The target is a universal stress protein from Chlamydiota.

Target sequence: MYQTILVALDLVKTETCPVLKKARELQKLTGGKIHLIHVVEQFYTYDTPPYPFDLNEIQDQVIEAAEEKLGKVAEEFNVPESRRYVPVGSAKERILEAAQEIKADLIVVGSHSRQGISYLILGSTANGVLHGATCDVLAVRAQ

Starting minibinder: MTKKEKKELLKEFLKLARKLDKKYGIDVSKYLNEDNLEDILAQLSEKNGDMSFKGYKKFIKSQ

Predicted starting complex, target first:
């Protein structure tokens, strides 16, 4: 039960702690392995030479910052590099793809709302993961 | 595109810049001004095809 746990993190400090703490509590109960994923929203991938402002350079800086920030969180929770993922694209699609790739039996997501509506149910990422997942999903409520 | 529409798009890009700064600690707001806006829009149009004002606004808000 819950031997391969994929934890989707939004690297905002106040939202990351509750999600990861809950996943850690479950991991301690099951003896499973935690995998961490943070999806960077895609601006571009370029096939053309750069402009004076190159959005690819900004994209690369975002990816590097995300990898560094995820790395610090992962080290705190003893998650090795082989279980850390920073893909670019749609959050729900990349999370579902990663879950299939690693054969996750649990996906842990936050329930924070980027749409400004926290009174309803889940944010768009959590809702999309719930509808597309073929394994159990745990939605952790933000404090 | 009108001057009013360009100013509105610039405001939307500045909101995105603040989001990136809060999440990743990256300050891109220094690149967001009226002089650079056309270059930014050209890059977006080249990758995503030609976009209207509403198209640009929708794209920025989806980020």

All structures and binding effects described here are computed by a model, not measured.

## Mutant 1

What happens if the binder takes Leu16 to Asn in helix 1, with Ala42 to Leu and Leu44 to Ile in helix 2?

Result: Computed binding goes down, and the starting design remains the current lead. Leu44 rested against the target's Tyr44 and Leu55, Ala42 grazed its Tyr51, and Leu16 had no lasting contact. The model cannot place this mutant reliably, so the cause is unclear.

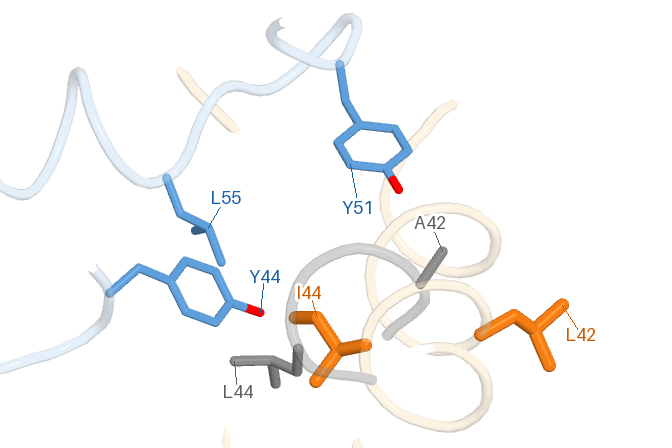
Leu44 to Ile and Ala42 to Leu, overlaid on the earlier pose, with old side chains gray, new ones orange and target Tyr44, Tyr51 and Leu55 blue. In every panel, a dashed line is a polar contact in that particular model; a bond that most other predictions lack is treated as absent in the text.

## Mutant 2

How does Tyr31 to Gln, in the loop after the binder's first helix, affect the prediction?

Result: This is a far better predicted binder and becomes the current lead. Gln31 keeps the tyrosine's contact with target Phe53 and adds a hydrogen bond to target Gln61, which binder Ile26 stops touching. The binder's Leu32 and Asp39 now meet Phe53 too, with Asp39 bonding to its backbone. Removing a bulky ring may let the binder close around Phe53.

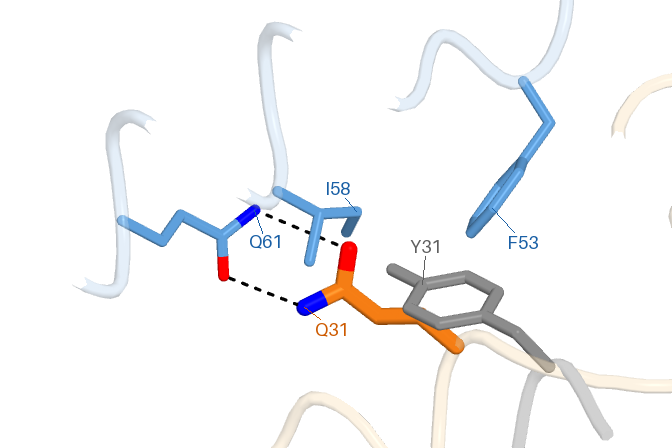
Tyr31 to Gln, with target Phe53, Ile58 and Gln61.

## Mutant 3

What do Gln43 to Trp and Glu46 to His do in the binder's second helix?

Result: The mutant ranks lower than the current lead. Gln43 hydrogen-bonded to the backbone of target Phe53 and Leu55. Trp43 reaches target Pro49 and keeps the Phe53 bond, but loses Leu55, as does binder Leu44. His46 only brushes target Tyr51, to which Glu46 was hydrogen-bonded. Either mutation could be responsible.

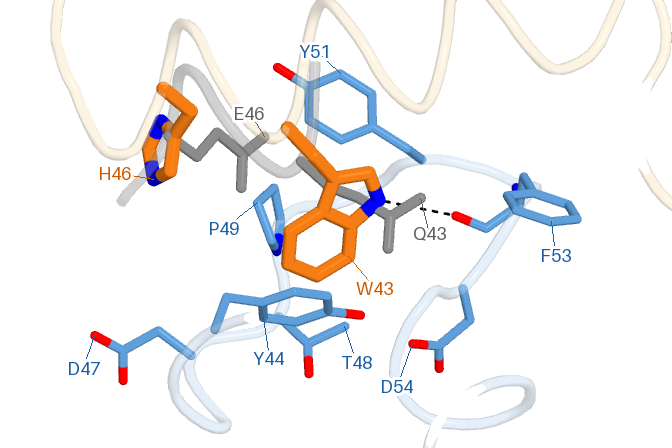
Gln43 to Trp and Glu46 to His, with target Tyr44, Pro49, Tyr51 and Phe53.

## Mutant 4

What if two charged binder residues in helix 2 are trimmed, Glu46 to Ala and Lys47 to Ala?

Result: The pair is computed to be favorable and is carried into the current lead. The hydrogen bond from Glu46 to target Tyr51 goes, but both alanines now sit against target Tyr46. Ala47 also meets target Tyr44, which the lysine only skimmed. Methyl groups plausibly fit these rings better than long charged chains, though the two mutations cannot be credited separately.

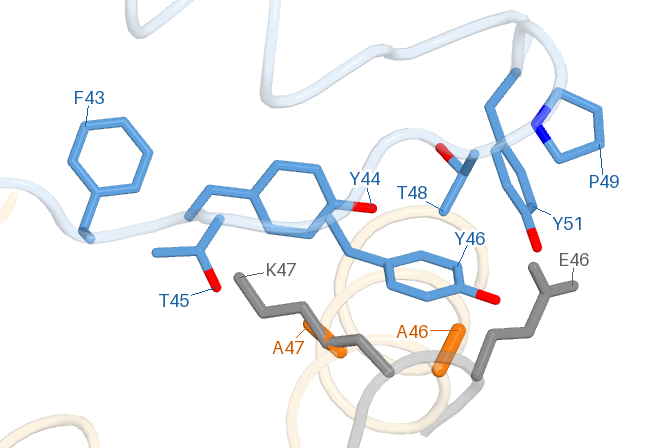
Glu46 to Ala and Lys47 to Ala, with target Tyr44, Tyr46 and Tyr51.

## Mutant 5

Does Phe13 to Leu, in the binder's first helix, make a difference?

Result: Computed binding is about the same, so the current lead keeps Phe13. Neither side chain touches the target consistently, and leucine preserves the position's hydrophobic character.

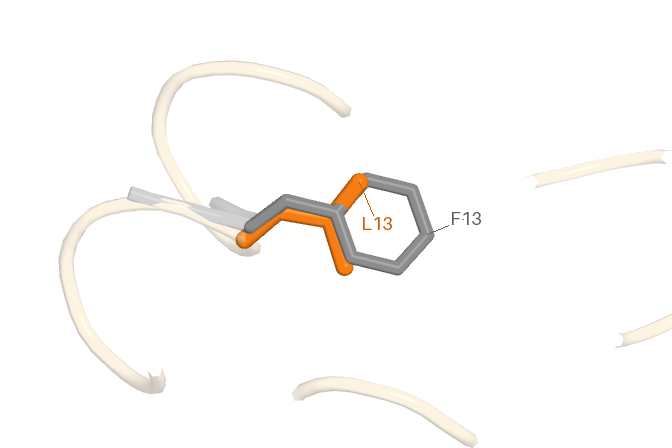
Phe13 to Leu, with no target residue near enough to draw.

## Mutant 6

How does the binder respond when two amides in helix 2 become acids, Asn36 to Asp and Gln43 to Glu?

Result: Computed binding drops sharply, and the mutant is set aside. Asn36 lay against target Phe53, while Gln43 bonded to the target's backbone. No dependable pose emerges for the mutant. Burying charge may be costly here, and glutamate cannot donate hydrogen bonds as an amide does.

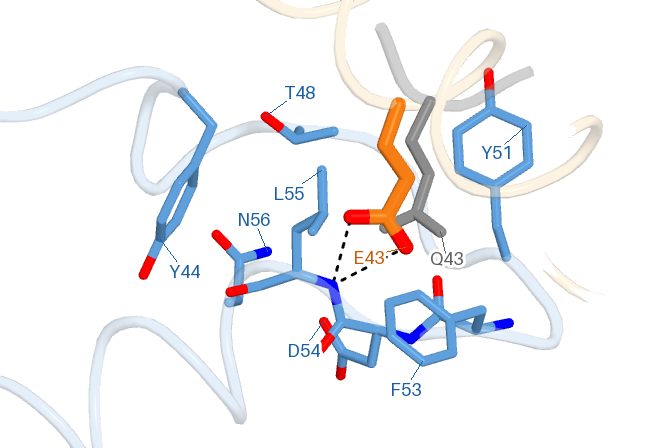
Gln43 to Glu, with target Tyr44, Tyr51, Phe53 and Leu55.

## Mutant 7

What follows from Val28 to Met and Gln31 to Val in the binder's loop, plus Phe59 to Glu in helix 3?

Result: The combination is predicted to weaken binding greatly and is not kept. Val28 touched target Ile58, Gln31 engaged target Phe53 and Gln61, and Phe59 lay at the edge of target Phe43. With three sites altered and the new pose uncertain, no single mutation can be blamed.

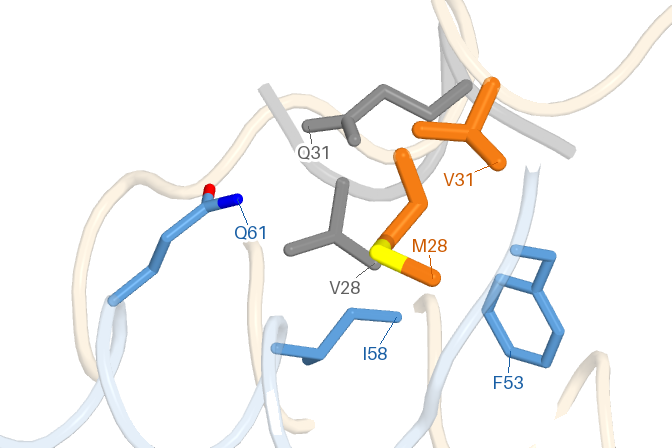
Gln31 to Val and Val28 to Met, with target Phe53, Ile58 and Gln61.

## Mutant 8

What is the effect of Lys23 to Gln in the binder's first helix?

Result: The mutant ranks level with the current lead, which stays. Gln23 retains the main-chain hydrogen bond to target Lys69 and adds a bond to the backbone of target Asp10. An extra hydrogen bond need not pay, perhaps because it replaces bonds to water.

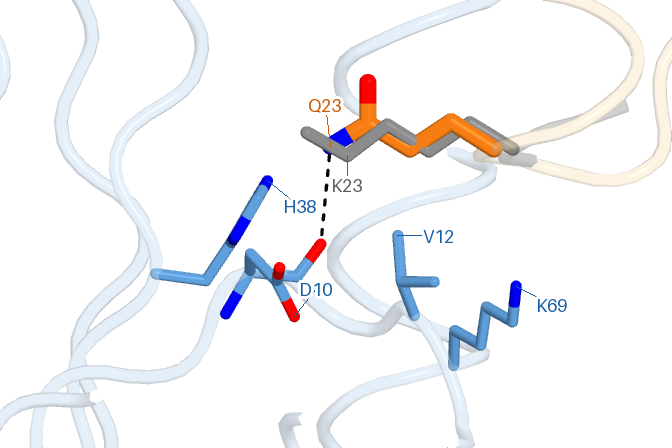
Lys23 to Gln, with target Asp10, Val12, His38 and Lys69.

## Mutant 9

How does a larger ring, Phe59 to Trp, fare in the binder's third helix?

Result: Predicted binding is essentially unchanged, and the mutation is left behind. Trp59 lies against target Phe43, which the phenylalanine only grazed, but this fuller contact brings no clear gain.

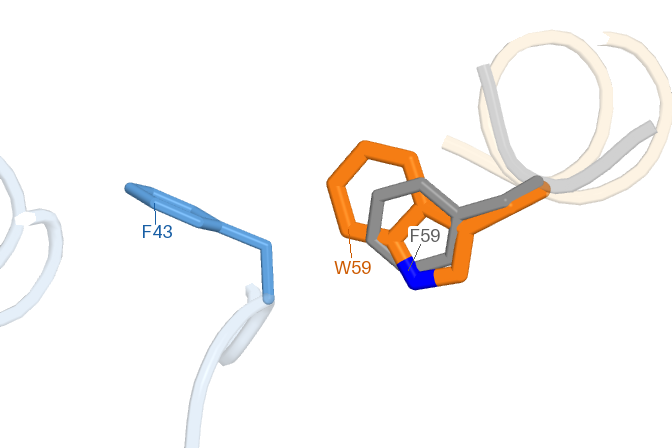
Phe59 to Trp, with target Phe43.

## Mutant 10

What about one mutation in each binder helix: Lys23 to Gln, Asn36 to Thr and Phe59 to Tyr?

Result: Computed binding goes up, and all three enter the current lead. Gln23 again bonds to target Asp10 and Lys69, and now touches Val12. Thr36 keeps the contact with target Phe53, while Tyr59, which adds a hydroxyl, hydrogen-bonds to the backbone of target Phe43. The binder's Ile26, Gln31 and Ala47 let go of target Val62, Gln61 and Tyr44, respectively. Since Gln23 alone made little difference, the gain probably involves Thr36, Tyr59 or the combination.

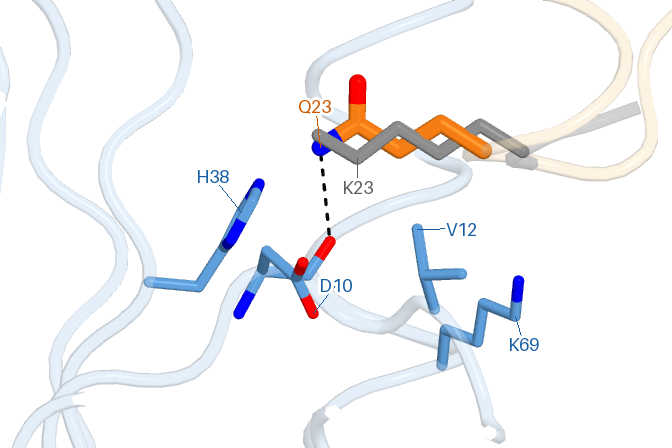
Lys23 to Gln, with target Asp10, Val12, His38 and Lys69.

## Mutant 11

What happens when two binder alanines grow, Ala17 to Val in helix 1 and Ala46 to Tyr in helix 2?

Result: This is a much poorer predicted binder, so both alanines stay. Position 17 remains off the interface, and the new tyrosine loses the alanine's contact with target Tyr46. The binder shifts, gaining a salt bridge from Lys19 to target Glu41 but pulling Asp39 off target Phe53. The ring may be too large, though Val17 could also disturb the binder's fold.

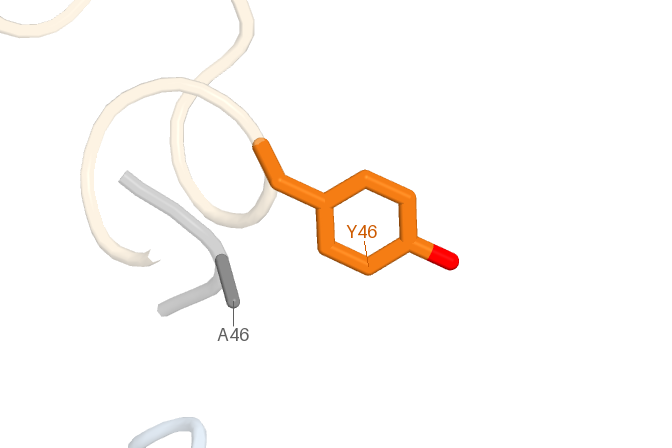
Ala46 to Tyr, with the old binder overlaid on the new pose and no target residue near enough to draw.

## Mutant 12

How does the binder's loop respond to Val28 to Ser?

Result: The mutation is computed to be highly unfavorable and is dropped. Ser28 still touches target Ile58, but a small polar group probably covers that hydrophobic side chain poorly. Elsewhere, binder Leu20 leaves target Val62, and binder Gln43 loses its main-chain bond to target Tyr44.

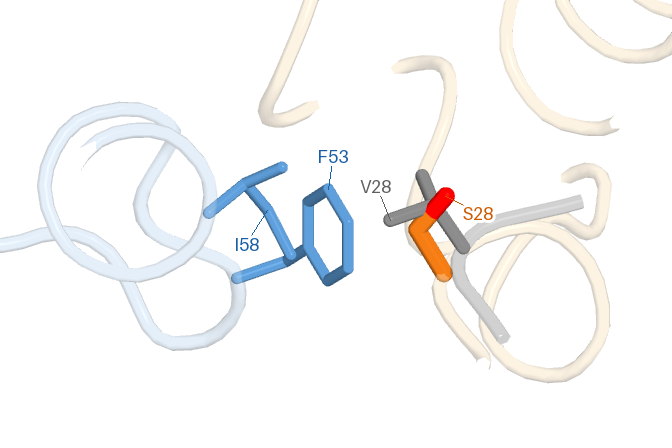
Val28 to Ser, with target Phe53 and Ile58.

## Mutant 13

Does lengthening an acid, Asp39 to Glu, matter in the binder's second helix?

Result: It is predicted to weaken binding, so Asp39 stays. Glu39 keeps the contacts with target Tyr51 and Phe53, including the backbone bond, and adds Pro52, while binder Gln43 loses touch with target Asp54. The contacts offer no clear explanation, although a longer chain may cost more to hold still.

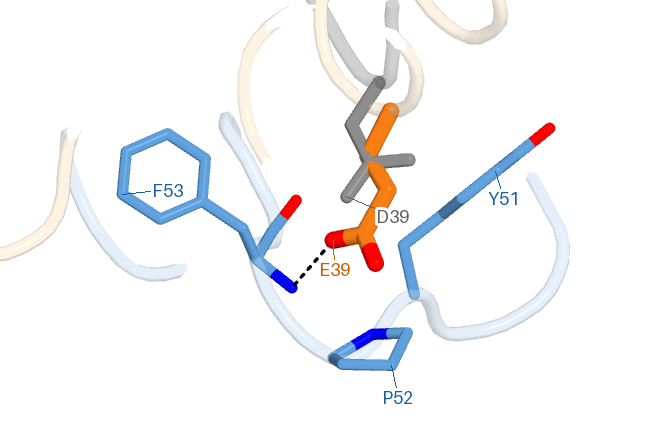
Asp39 to Glu, with target Tyr51, Pro52 and Phe53.

## Mutant 14

What comes of Ala42 to Trp with Ala46 to Ser, a turn apart in the binder's second helix?

Result: The current lead holds, as this mutant ranks lower. Trp42 meets target Tyr51 just as alanine did, finding no new partner for its bulk. Ser46 only skims target Tyr46 and Tyr51, so some of the nonpolar fit may be lost.

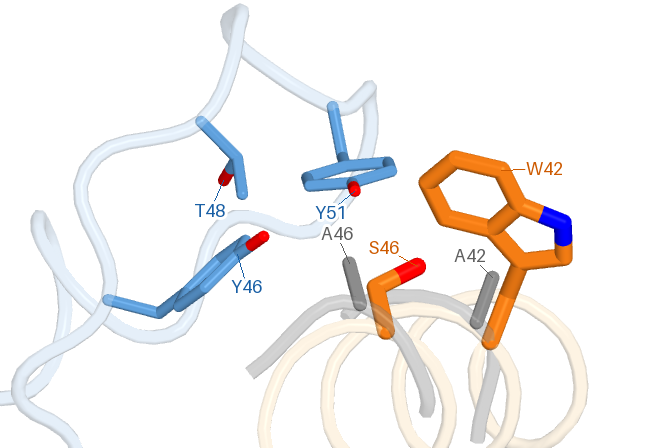
Ala46 to Ser and Ala42 to Trp, with target Tyr46, Thr48 and Tyr51.

## Mutant 15

What does Gln63 to Glu do at the binder's C-terminus?

Result: Computed binding falls, and Gln63 is retained. Both residues lie against target Phe43, so the contacts alone do not explain it. A negative charge may suit the aromatic ring less than a neutral amide does.

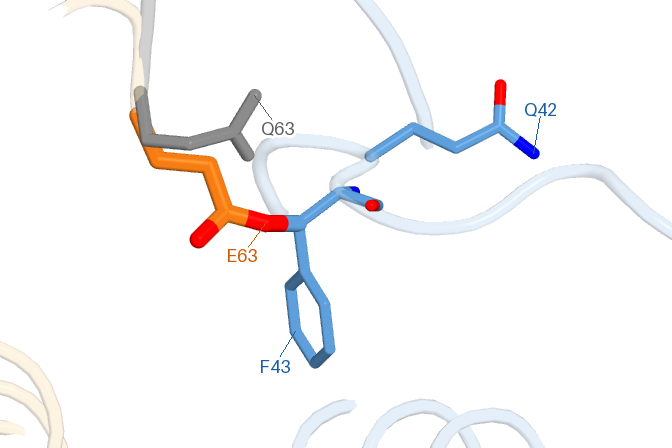
Gln63 to Glu, with target Gln42 and Phe43.

## Mutant 16

How do Ala42 to Arg and Leu44 to His fare in the binder's second helix?

Result: The mutant ranks far below the current lead. Arg42 makes only glancing contact with target Tyr51, and His44 loses the leucine's hold on target Tyr44 and Leu55. Binder Gln43 also parts from Tyr44. Polar replacements seem ill suited to this hydrophobic patch, and new contacts elsewhere, such as binder Leu16 on target Phe43, do not compensate.

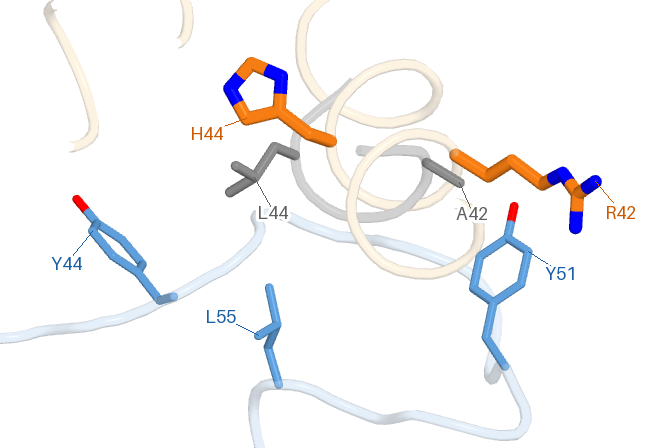
Leu44 to His and Ala42 to Arg, with target Tyr44, Tyr51 and Leu55.

## Mutant 17

What if the binder's second helix takes Ala42 to Met, Gln43 to Asn and Ala46 to Thr?

Result: Predicted binding goes down steeply, and none is kept. Met42 stays on target Tyr51, but Thr46 leaves target Tyr46. Asn43 keeps target Tyr51 and the Phe53 backbone bond while losing Tyr44, Asp54 and Leu55. The shorter amide may lack the reach, though its effect is not isolated.

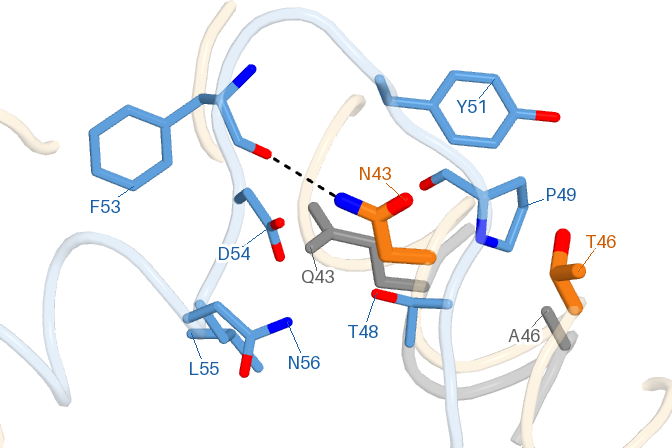
Gln43 to Asn and Ala46 to Thr, with target Tyr51, Phe53, Asp54 and Leu55.

## Mutant 18

What do larger hydrophobic residues, Ala46 to Leu and Ala47 to Met, do in the same binder helix?

Result: They make a far poorer predicted binder and are discarded. Both positions lose target Tyr46, and Met47 merely brushes target Pro50. The binder moves, with Phe13 taking over contacts on target Tyr51 and Phe53. This suggests that the original pose has little room for bulk here.

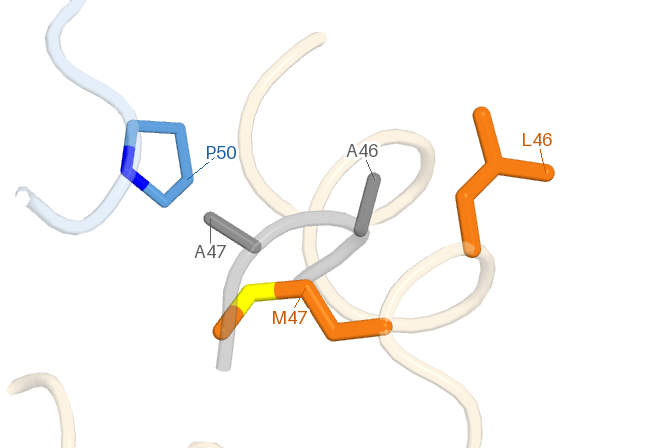
Ala47 to Met and Ala46 to Leu, with target Pro50 and the old binder overlaid on the new pose.

## Mutant 19

How does Val28 to Ile compare in the binder's loop?

Result: Computed binding hardly moves, and the current lead keeps Val28. Isoleucine, also branched and hydrophobic, maintains the contact with target Ile58. Binder Leu20 leaves target Val62 here too, so that loss alone is unlikely to explain the result with serine.

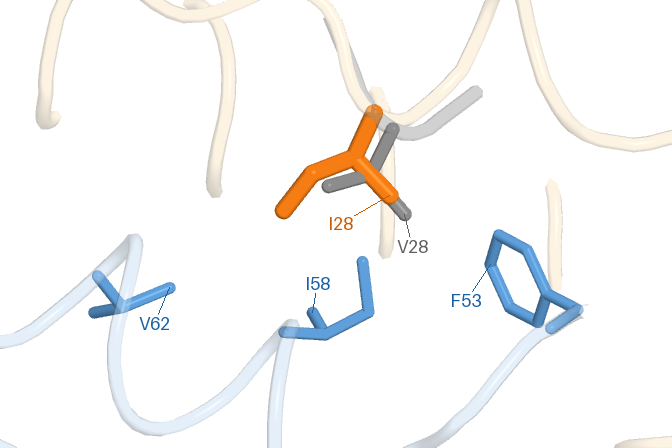
Val28 to Ile, with target Phe53, Ile58 and Val62.

## What the predictions favor

The best design is mutant 10, a far better predicted binder than the start, with a confidently modelled interface. It carries Lys23 to Gln, Tyr31 to Gln, Asn36 to Thr, Glu46 to Ala, Lys47 to Ala and Phe59 to Tyr.

Final sequence: MTKKEKKELLKEFLKLARKLDKQYGIDVSKQLNEDTLEDILAQLSAANGDMSFKGYKKYIKSQ

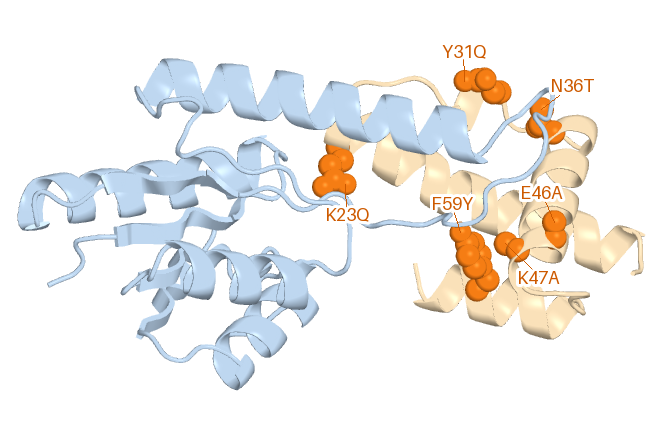
The final complex, with the target pale blue, the binder pale orange and side chains that differ from the start as orange spheres.

The predictions favor a close fit to the target's aromatic loop, from Phe43 to Phe53. The binder's Gln31, Leu32, Thr36, Asp39 and Ile40 surround target Phe53, with glutamine strongly preferred over tyrosine at 31 and aspartate over glutamate at 39. Binder Gln43 bonds to the target's backbone at Tyr44, Phe53 and Leu55, while binder Leu44 covers target Tyr44 and Leu55. Alanines at binder positions 42, 46 and 47 fit against target Tyr51 and Tyr46. Every mutant replacing Gln43, Leu44 or these alanines ranks lower, although each carries several mutations.

Around that center, target Ile58 favors valine or isoleucine at binder position 28, and the binder's Tyr59 and a neutral Gln63 meet target Phe43. Binder Leu20, Gln23 and Tyr24 extend the interface to target Asp10, Val12, His38, Val62, Ala66 and Lys69, though Leu20 and Tyr24 are never varied.

The predictions argue against serine at binder position 28 and glutamate at 63 and, less certainly, against new acids at 36 and 43, a polar residue at 44, or added bulk at 42, 46 and 47.